Mutating a nanobody against a Microbacterium single-stranded DNA-binding protein

The starting design is a nanobody (VHH) of 123 residues that finds no convincing predicted position on its target, a single-stranded DNA-binding protein from Microbacterium. Every structure here is computed, and every verdict on binding is drawn from those modelled interfaces rather than measured.

Target sequence: MSDIITVTGNVAGPPEFKITAGGLAVANFRLGSAQRRLDRSTGTWVDDGTNWYNVSAFRGLAEHIAASVTKGEPLVVTGRLRLRAWESGGKKGVSIDIDADTVGHDLRWGTSTYTKQSTAQGAASASETTPAVAQDAWAAPGAEDAATPTLPSETPF

Starting nanobody: QVQLVESGGGLVQAGGSLRLSCAASGAIFGLRSMTWFRQAPGKEREFVAAVFFYIDFITYLPSVKGRFTISRDNAKNTVYLQMSSLKPEDTAVYYCGGLYSRGYDDDDEKMYWGQGTQVTVSS

Co-folded model of the target and the binder:
Amino acid sequence: MSDIITVTGNVAGPPEFKITAGGLAVANFRLGSAQRRLDRSTGTWVDDGTNWYNVSAFRGLAEHIAASVTKGEPLVVTGRLRLRAWESGGKKGVSIDIDADTVGHDLRWGTSTYTKQSTAQGAASASETTPAVAQDAWAAPGAEDAATPTLPSETPF
Amino acid sequence: QVQLVESGGGLVQAGGSLRLSCAASGAIFGLRSMTWFRQAPGKEREFVAAVFFYIDFITYLPSVKGRFTISRDNAKNTVYLQMSSLKPEDTAVYYCGGLYSRGYDDDDEKMYWGQGTQVTVSS
Repeated sequence: MSDIITVTGNVAGPPEFKITAGGLAVANFRLGSAQRRLDRSTGTWVDDGTNWYNVSAFRGLAEHIAASVTKGEPLVVTGRLRLRAWESGGKKGVSIDIDADTVGHDLRWGTSTYTKQSTAQGAASASETTPAVAQDAWAAPGAEDAATPTLPSETPF
Repeated sequence: QVQLVESGGGLVQAGGSLRLSCAASGAIFGLRSMTWFRQAPGKEREFVAAVFFYIDFITYLPSVKGRFTISRDNAKNTVYLQMSSLKPEDTAVYYCGGLYSRGYDDDDEKMYWGQGTQVTVSS
């Protein structure tokens, strides 16, 4: 059973990225969600602190975050909420962790450019428009005896 | 089935340079990335650098950024790690890892490993 949360905020620093020894891509970043409240005495909105979230993402999402997101960018994050109690040096607190399911730029604050991620299957389809790029040997396994030359030459890198 | 073979390790003086190679063979269409890891005695395997083939992205462990450069030769299906300004703390067995998937379907992801190559940096 998981609690689902959607938050918006700004990235505090460049996402940290690693691939574990088990092959799991992981991206981590802190997200600051500035809070506002209505001051009834003045009828104006005032600052009400910042909620800090520790966001973790995995696999393909982690790779795309690491390639796309930099410090200060406005994001929307939806994922599984976890509250983690901690105690250190006589202090106590609660960390707010989100295991992200989806991350996007918050377009209320700017524009973005989308690039569709190609796959080995999708790359083969996309190569129909660029046959001259068949010299891209990494997408073309040259050592496979059963593989035809056409398959490697039609997969852009 | 993907096979990865590392080479280029050895003994080098502090401040020196080495270039590691990782040659990939087999069903390499599904390789989404190649990653260098290292493991010092008594420590866990540590991420060093990665190149992603389909999103044109390269990333480094912060402590090696500026000293190490990952690159690739698509014609040879080989990824390199150029290591410069080597320090004794860079001493480790260096592994090449290839992340395989047919797409971004998490159920099909698999990491292939090379055998490792020893790098020793003397002071």

Residues are numbered sequentially along each chain, not by an antibody scheme. Each mutant is made from the best design so far and compared with it.

1. What does changing the nanobody's glycine 30 to asparagine and phenylalanine 52 to valine do to affinity? It raises predicted affinity, and both mutations are kept. The nanobody now has a defined position, with Val52 in CDR2 against the target's Phe17 and Glu63. Asn30 in CDR1 makes no lasting contact. The smaller side chain at 52 may let CDR2 settle, though the pair does not separate the two effects.

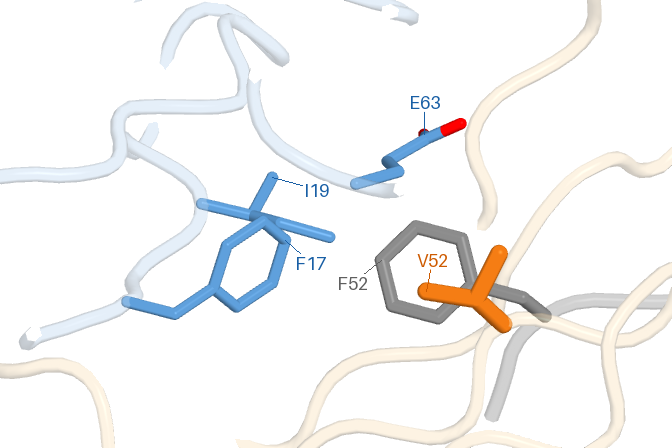
Phenylalanine 52 to valine beside target Phe17, Ile19 and Glu63, with the old side chain gray, the new one orange and target residues blue. Each close-up shows one of several predicted models, with close polar atoms joined by dashes; some don't hold up in repeat predictions, and the text doesn't count them.

2. What happens to binding when the nanobody carries tyrosine 54 to asparagine and methionine 111 to alanine? Predicted binding deteriorates sharply, and the mutant is set aside. Tyr54 in CDR2 had hydrogen-bonded to target Glu63 and His64 and rested against His64 and Gln117, while Met111 in CDR3 had covered target Gly23. With both shortened, the model cannot place the nanobody reliably. Either loss could be responsible.

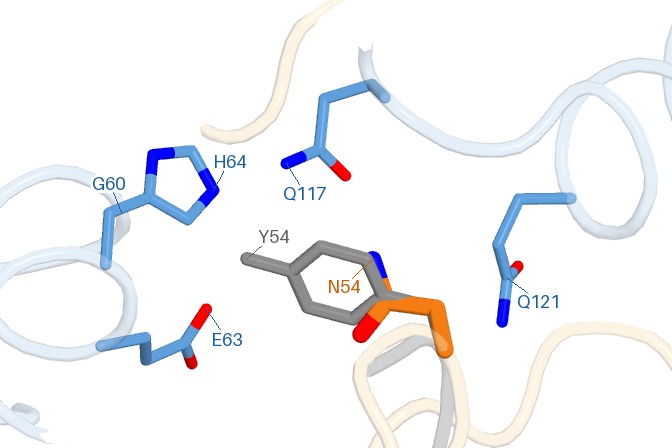
Tyrosine 54 to asparagine, laid onto the earlier pose, with target Gly60, Glu63, His64, Gln117 and Gln121.

3. Can I order leucine 99 to arginine without worrying about losing binding? No, predicted binding drops steeply, so leucine stays. Leu99 in CDR3 lies against target Gly23, and with arginine there no dependable pose emerges. This version of the nanobody seems unable to accommodate the long, charged side chain, but the contacts do not show why.

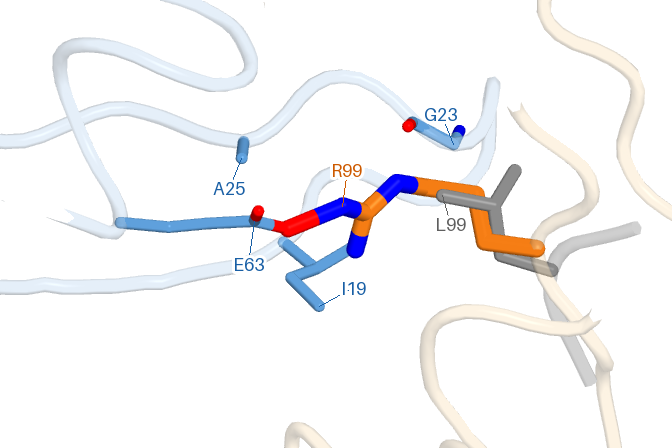
Leucine 99 to arginine near target Ile19, Gly23, Ala25 and Glu63.

4. Would skipping the mutant with phenylalanine 57 to proline and tyrosine 104 to phenylalanine mean missing a better binder? No, it is predicted to bind far worse and is dropped. Phe57 in CDR2 had sat against target Phe17, Ala66 and Ala67, whereas Tyr104 in CDR3 had no steady partner. The mutant has no clear placement. Proline is the likelier culprit, since it offers less nonpolar surface and constrains the backbone, but it is not tested alone.

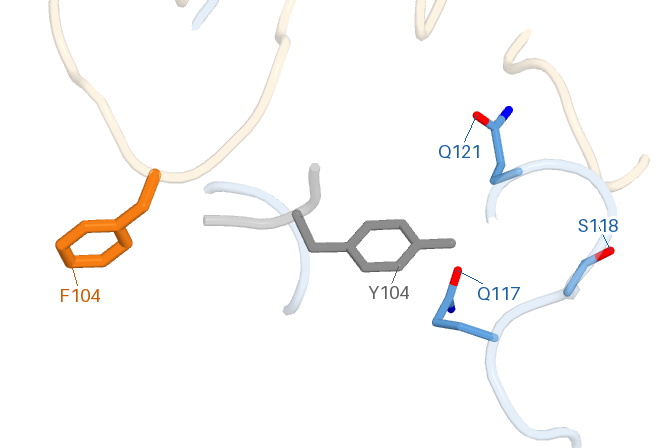
Tyrosine 104 to phenylalanine, laid onto the earlier pose, with target Gln117, Ser118 and Gln121.

5. What is the expected outcome of tyrosine 54 to phenylalanine with phenylalanine 57 to tyrosine? Probably much weaker binding, so neither is kept. Moving a hydroxyl from one CDR2 ring to another is enough to leave the pose uncertain. Position 54 loses the side-chain group able to hydrogen-bond with target Glu63 and His64, and position 57 brings a polar group to the nonpolar patch of Phe17, Ala66 and Ala67. Either or both may hurt.

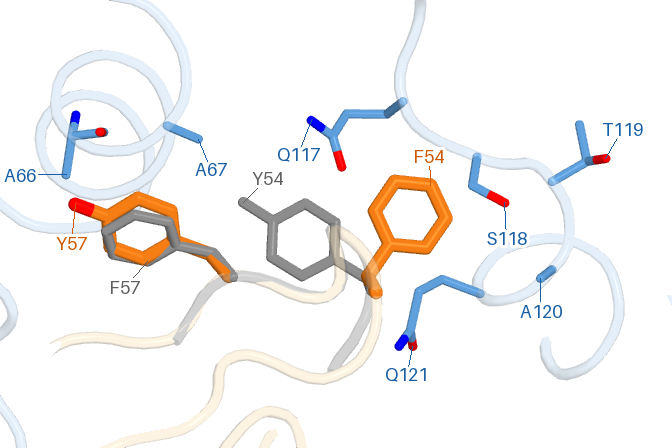
Tyrosine 54 to phenylalanine and phenylalanine 57 to tyrosine, laid onto the earlier pose, with target Ala66, Ala67 and Gln117 through Gln121.

6. What does glutamate 109 to valine do to affinity? It raises predicted affinity, and the mutation is carried forward. Glu109 in CDR3 had formed a salt bridge with target Arg59, while valine only grazes target Gly23. The nanobody shifts, its Asp106 gains a hydrogen bond to the backbone of target Gly60, and its Phe37 leaves target Ile19. Giving up the salt bridge may let this acid-rich loop settle more favorably.

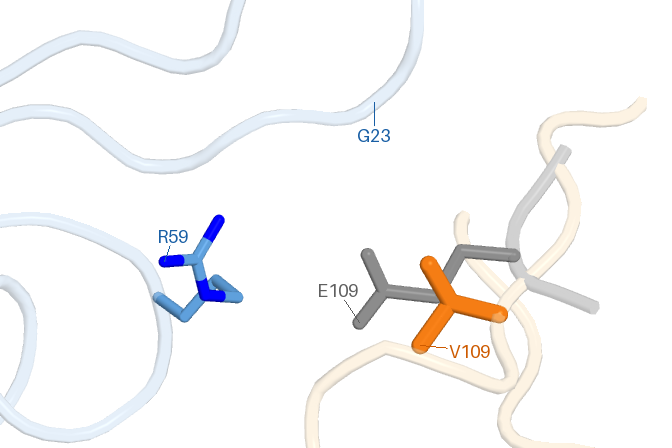
Glutamate 109 to valine with target Gly23 and Arg59.

7. How does binding respond to isoleucine 28 to valine and valine 52 to phenylalanine? Predicted binding falls a long way, and the mutant is discarded. Ile28 in CDR1 had no lasting contact, but Val52 had fitted against target Phe17 and Glu63. As in the starting design, phenylalanine at 52 goes with an unresolved pose. This suggests the ring is too bulky, although the mutation at 28 cannot be ruled out.

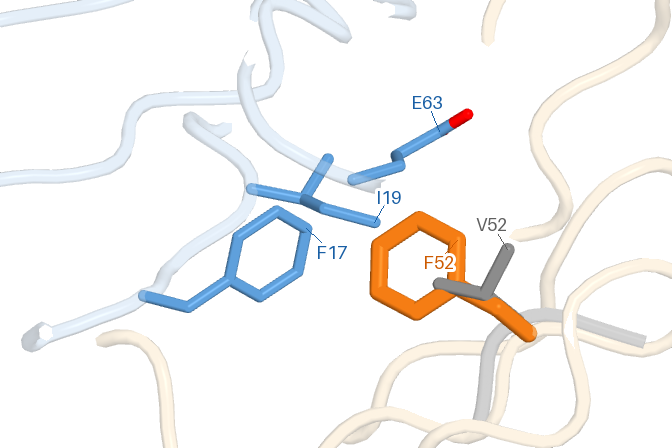
Valine 52 to phenylalanine, laid onto the earlier pose, with target Phe17, Ile19 and Glu63.

8. Can I order alanine 50 to histidine without risking binding? No, a large loss is predicted, so alanine stays. Ala50 in CDR2 just brushes target Ile19, and with histidine the nanobody has no reliable position. That light contact probably marks a tight space with no room for a polar ring.

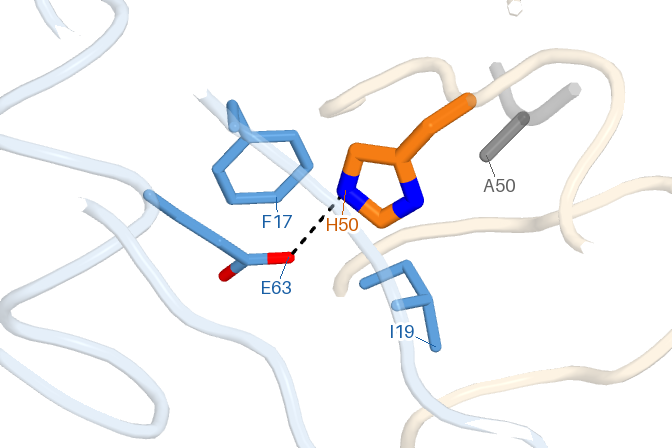
Alanine 50 to histidine near target Phe17, Ile19 and Glu63.

9. Would leaving out serine 101 to alanine mean missing a better binder? No, it is predicted to bind about the same and is not adopted. Ser101 in CDR3 had touched target Gln121, and alanine has no steady contact. As the pose shifts, the nanobody's Phe37 regains target Ile19, and a backbone hydrogen bond from its Tyr104 to target Gly60 replaces the one from Asp106. These exchanges appear to balance.

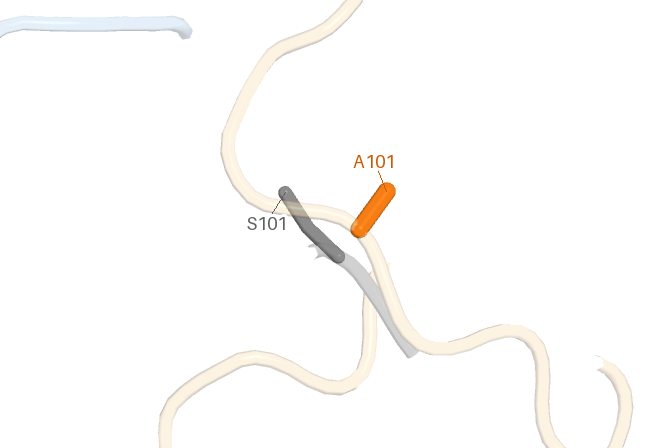
Serine 101 to alanine, with the old binder laid onto the new pose and no target residue close enough to draw.

10. What should we expect from isoleucine 28 to threonine with leucine 31 to isoleucine? Probably unchanged binding, and the best design so far stands. In CDR1, position 28 has no lasting contact either way, and position 31 loses a faint touch on target Gln121. A shift restores the nanobody's Phe37 against target Ile19 but costs Asp106 its bond to target Gly60. Tolerance at 28 points further to Phe52 as the problem in mutant 7.

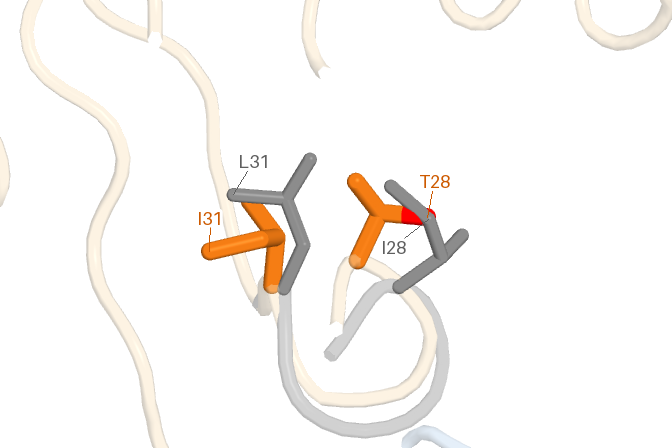
Isoleucine 28 to threonine and leucine 31 to isoleucine, with the old binder laid onto the new pose and no target residue close enough to draw.

11. What does leucine 99 to arginine do to affinity now that the nanobody carries Val109? It leaves predicted affinity about level, and leucine is retained. Leucine had contacted only target Gly23. Arginine lies along Ile19 and Gly23, hydrogen-bonds to the Gly23 backbone and forms a salt bridge with Glu63. The cost of taking a charge out of water may offset these gains. Only position 109 differs from mutant 3, so a mutation's effect can depend heavily on its background.

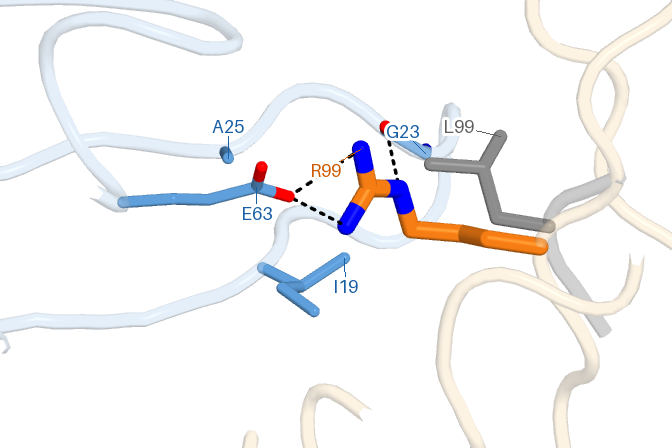
Leucine 99 to arginine with target Ile19, Gly23, Ala25 and Glu63.

12. What happens to binding with the nanobody's threonine 59 to alanine? Binding probably improves, and this becomes the best design so far. Both side chains at this CDR2 position touch target Phe17, but the pose shifts and the nanobody's Phe37 returns to target Ile19. A small, nonpolar group may sit more comfortably against the aromatic ring. The Phe37 contact is unlikely to be the whole explanation, since it also appears in mutants 9 and 10.

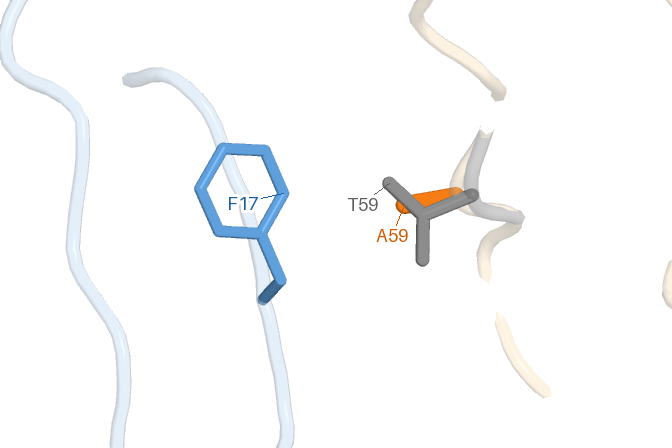
Threonine 59 to alanine beside target Phe17, with the old binder laid onto the new pose.

13. With Ala59 in place, can I order leucine 99 to arginine without losing binding? Yes, predicted binding holds steady, though the mutation is not adopted. Arginine again extends leucine's contact with target Gly23, adding a backbone hydrogen bond there, contact with Ile19 and a salt bridge to Glu63. A shift also brings the nanobody's Val109 and Met111 against Gly23. Once more, extra contacts give no predicted advantage.

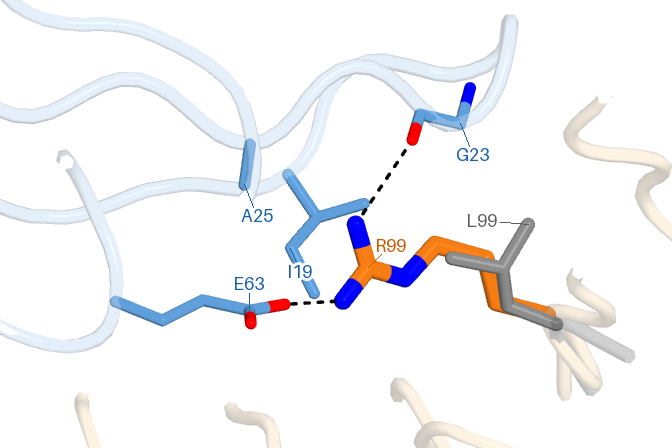
Leucine 99 to arginine with target Ile19, Gly23, Ala25 and Glu63, the old binder laid onto the new pose.

14. Would skipping the mutant with phenylalanine 57 to leucine and tyrosine 104 to lysine mean missing a better binder? Yes, it is predicted to bind better, and both mutations are kept. In a shifted pose, Leu57 preserves the contacts with target Phe17, Ala66 and Ala67 and also reaches Glu63. Lys104 gives up the tyrosine's contact with target Ala120 and finds no steady replacement. Leucine may fit the nonpolar patch better than a flat ring, but the gain belongs to the pair.

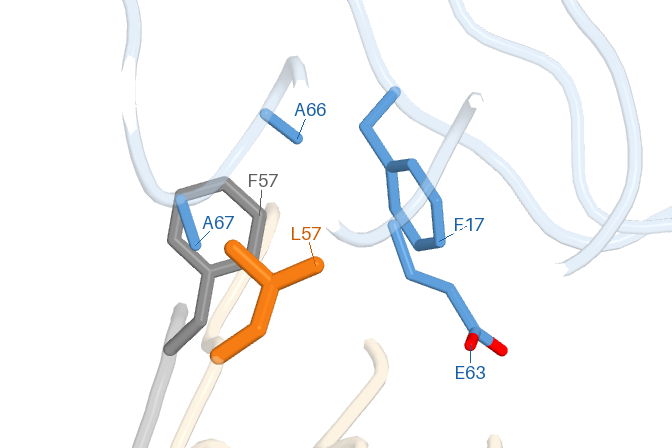
Phenylalanine 57 to leucine with target Phe17, Glu63, Ala66 and Ala67.

15. What is the expected outcome of serine 33 to threonine? Probably unchanged binding, so serine stays. The added methyl group in CDR1 turns a glancing touch on target Ile19 into firmer contact. As the nanobody shifts, its Thr35 also meets Ile19 while its Phe37 lets go. One way of covering Ile19 seems to substitute for another.

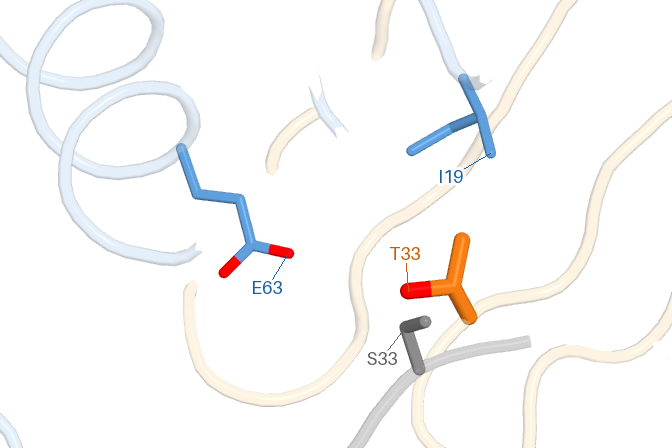
Serine 33 to threonine with target Ile19 and Glu63.

16. What does arginine 32 to lysine do to affinity? It leaves predicted affinity much the same, and arginine is retained. Either CDR1 side chain forms a salt bridge with target Glu63, despite a shift in pose. The positive charge appears to matter more than the group that carries it.

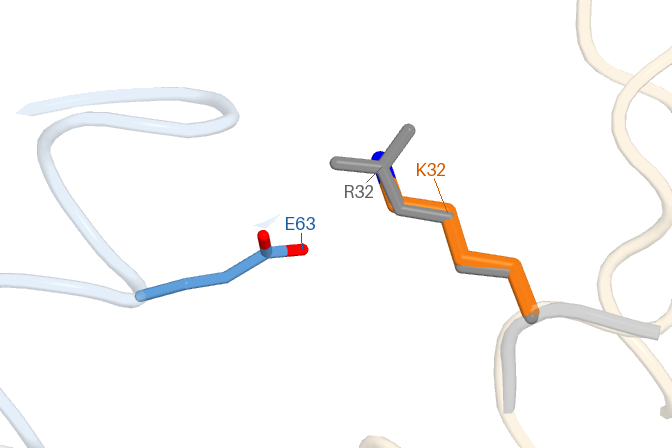
Arginine 32 to lysine beside target Glu63, with the old binder laid onto the new pose.

The best design overall is mutant 14, which carries Asn30, Val52, Leu57, Ala59, Lys104 and Val109. It is predicted to bind far better than the start, with a confidently modelled interface.

Final nanobody: QVQLVESGGGLVQAGGSLRLSCAASGAIFNLRSMTWFRQAPGKEREFVAAVVFYIDLIAYLPSVKGRFTISRDNAKNTVYLQMSSLKPEDTAVYYCGGLYSRGKDDDDVKMYWGQGTQVTVSS

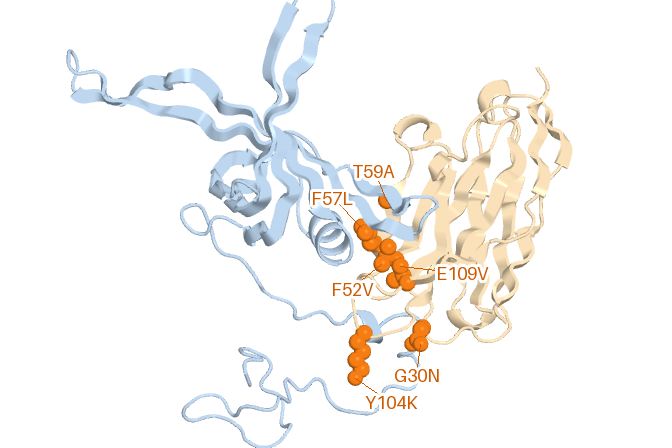
The whole final complex, with the target pale blue, the nanobody pale orange and side chains that differ from the start as orange spheres.

The predictions favor a binder that covers the target's strand around Phe17 and Ile19 together with the helix bearing Glu63. Compact nonpolar side chains suit target Phe17: valine at nanobody position 52, alanine at 59 and leucine at 57, which also reaches target Ala66 and Ala67. The framework's aromatic Phe37, Phe47 and Trp113 cover the target from Lys18 to Ala21, and the nanobody's Leu99 rests on Gly23.

On the polar side, the models favor a positive charge at nanobody position 32 for target Glu63, and a tyrosine at 54 that hydrogen-bonds to Glu63 and His64. The neighboring Ile55 lies against target Glu63 and Gln117. The nanobody's Asp106 meets target Arg59 and the Gly60 backbone, while valine does better than glutamate at 109.

The predictions argue against histidine at nanobody position 50 and, on evidence from paired mutations, against phenylalanine at 52, proline or tyrosine at 57 and replacing Tyr54. Arginine at 99 is at best neutral. Adding contacts for their own sake is not rewarded here, and the predicted gains seem to come from a better fit.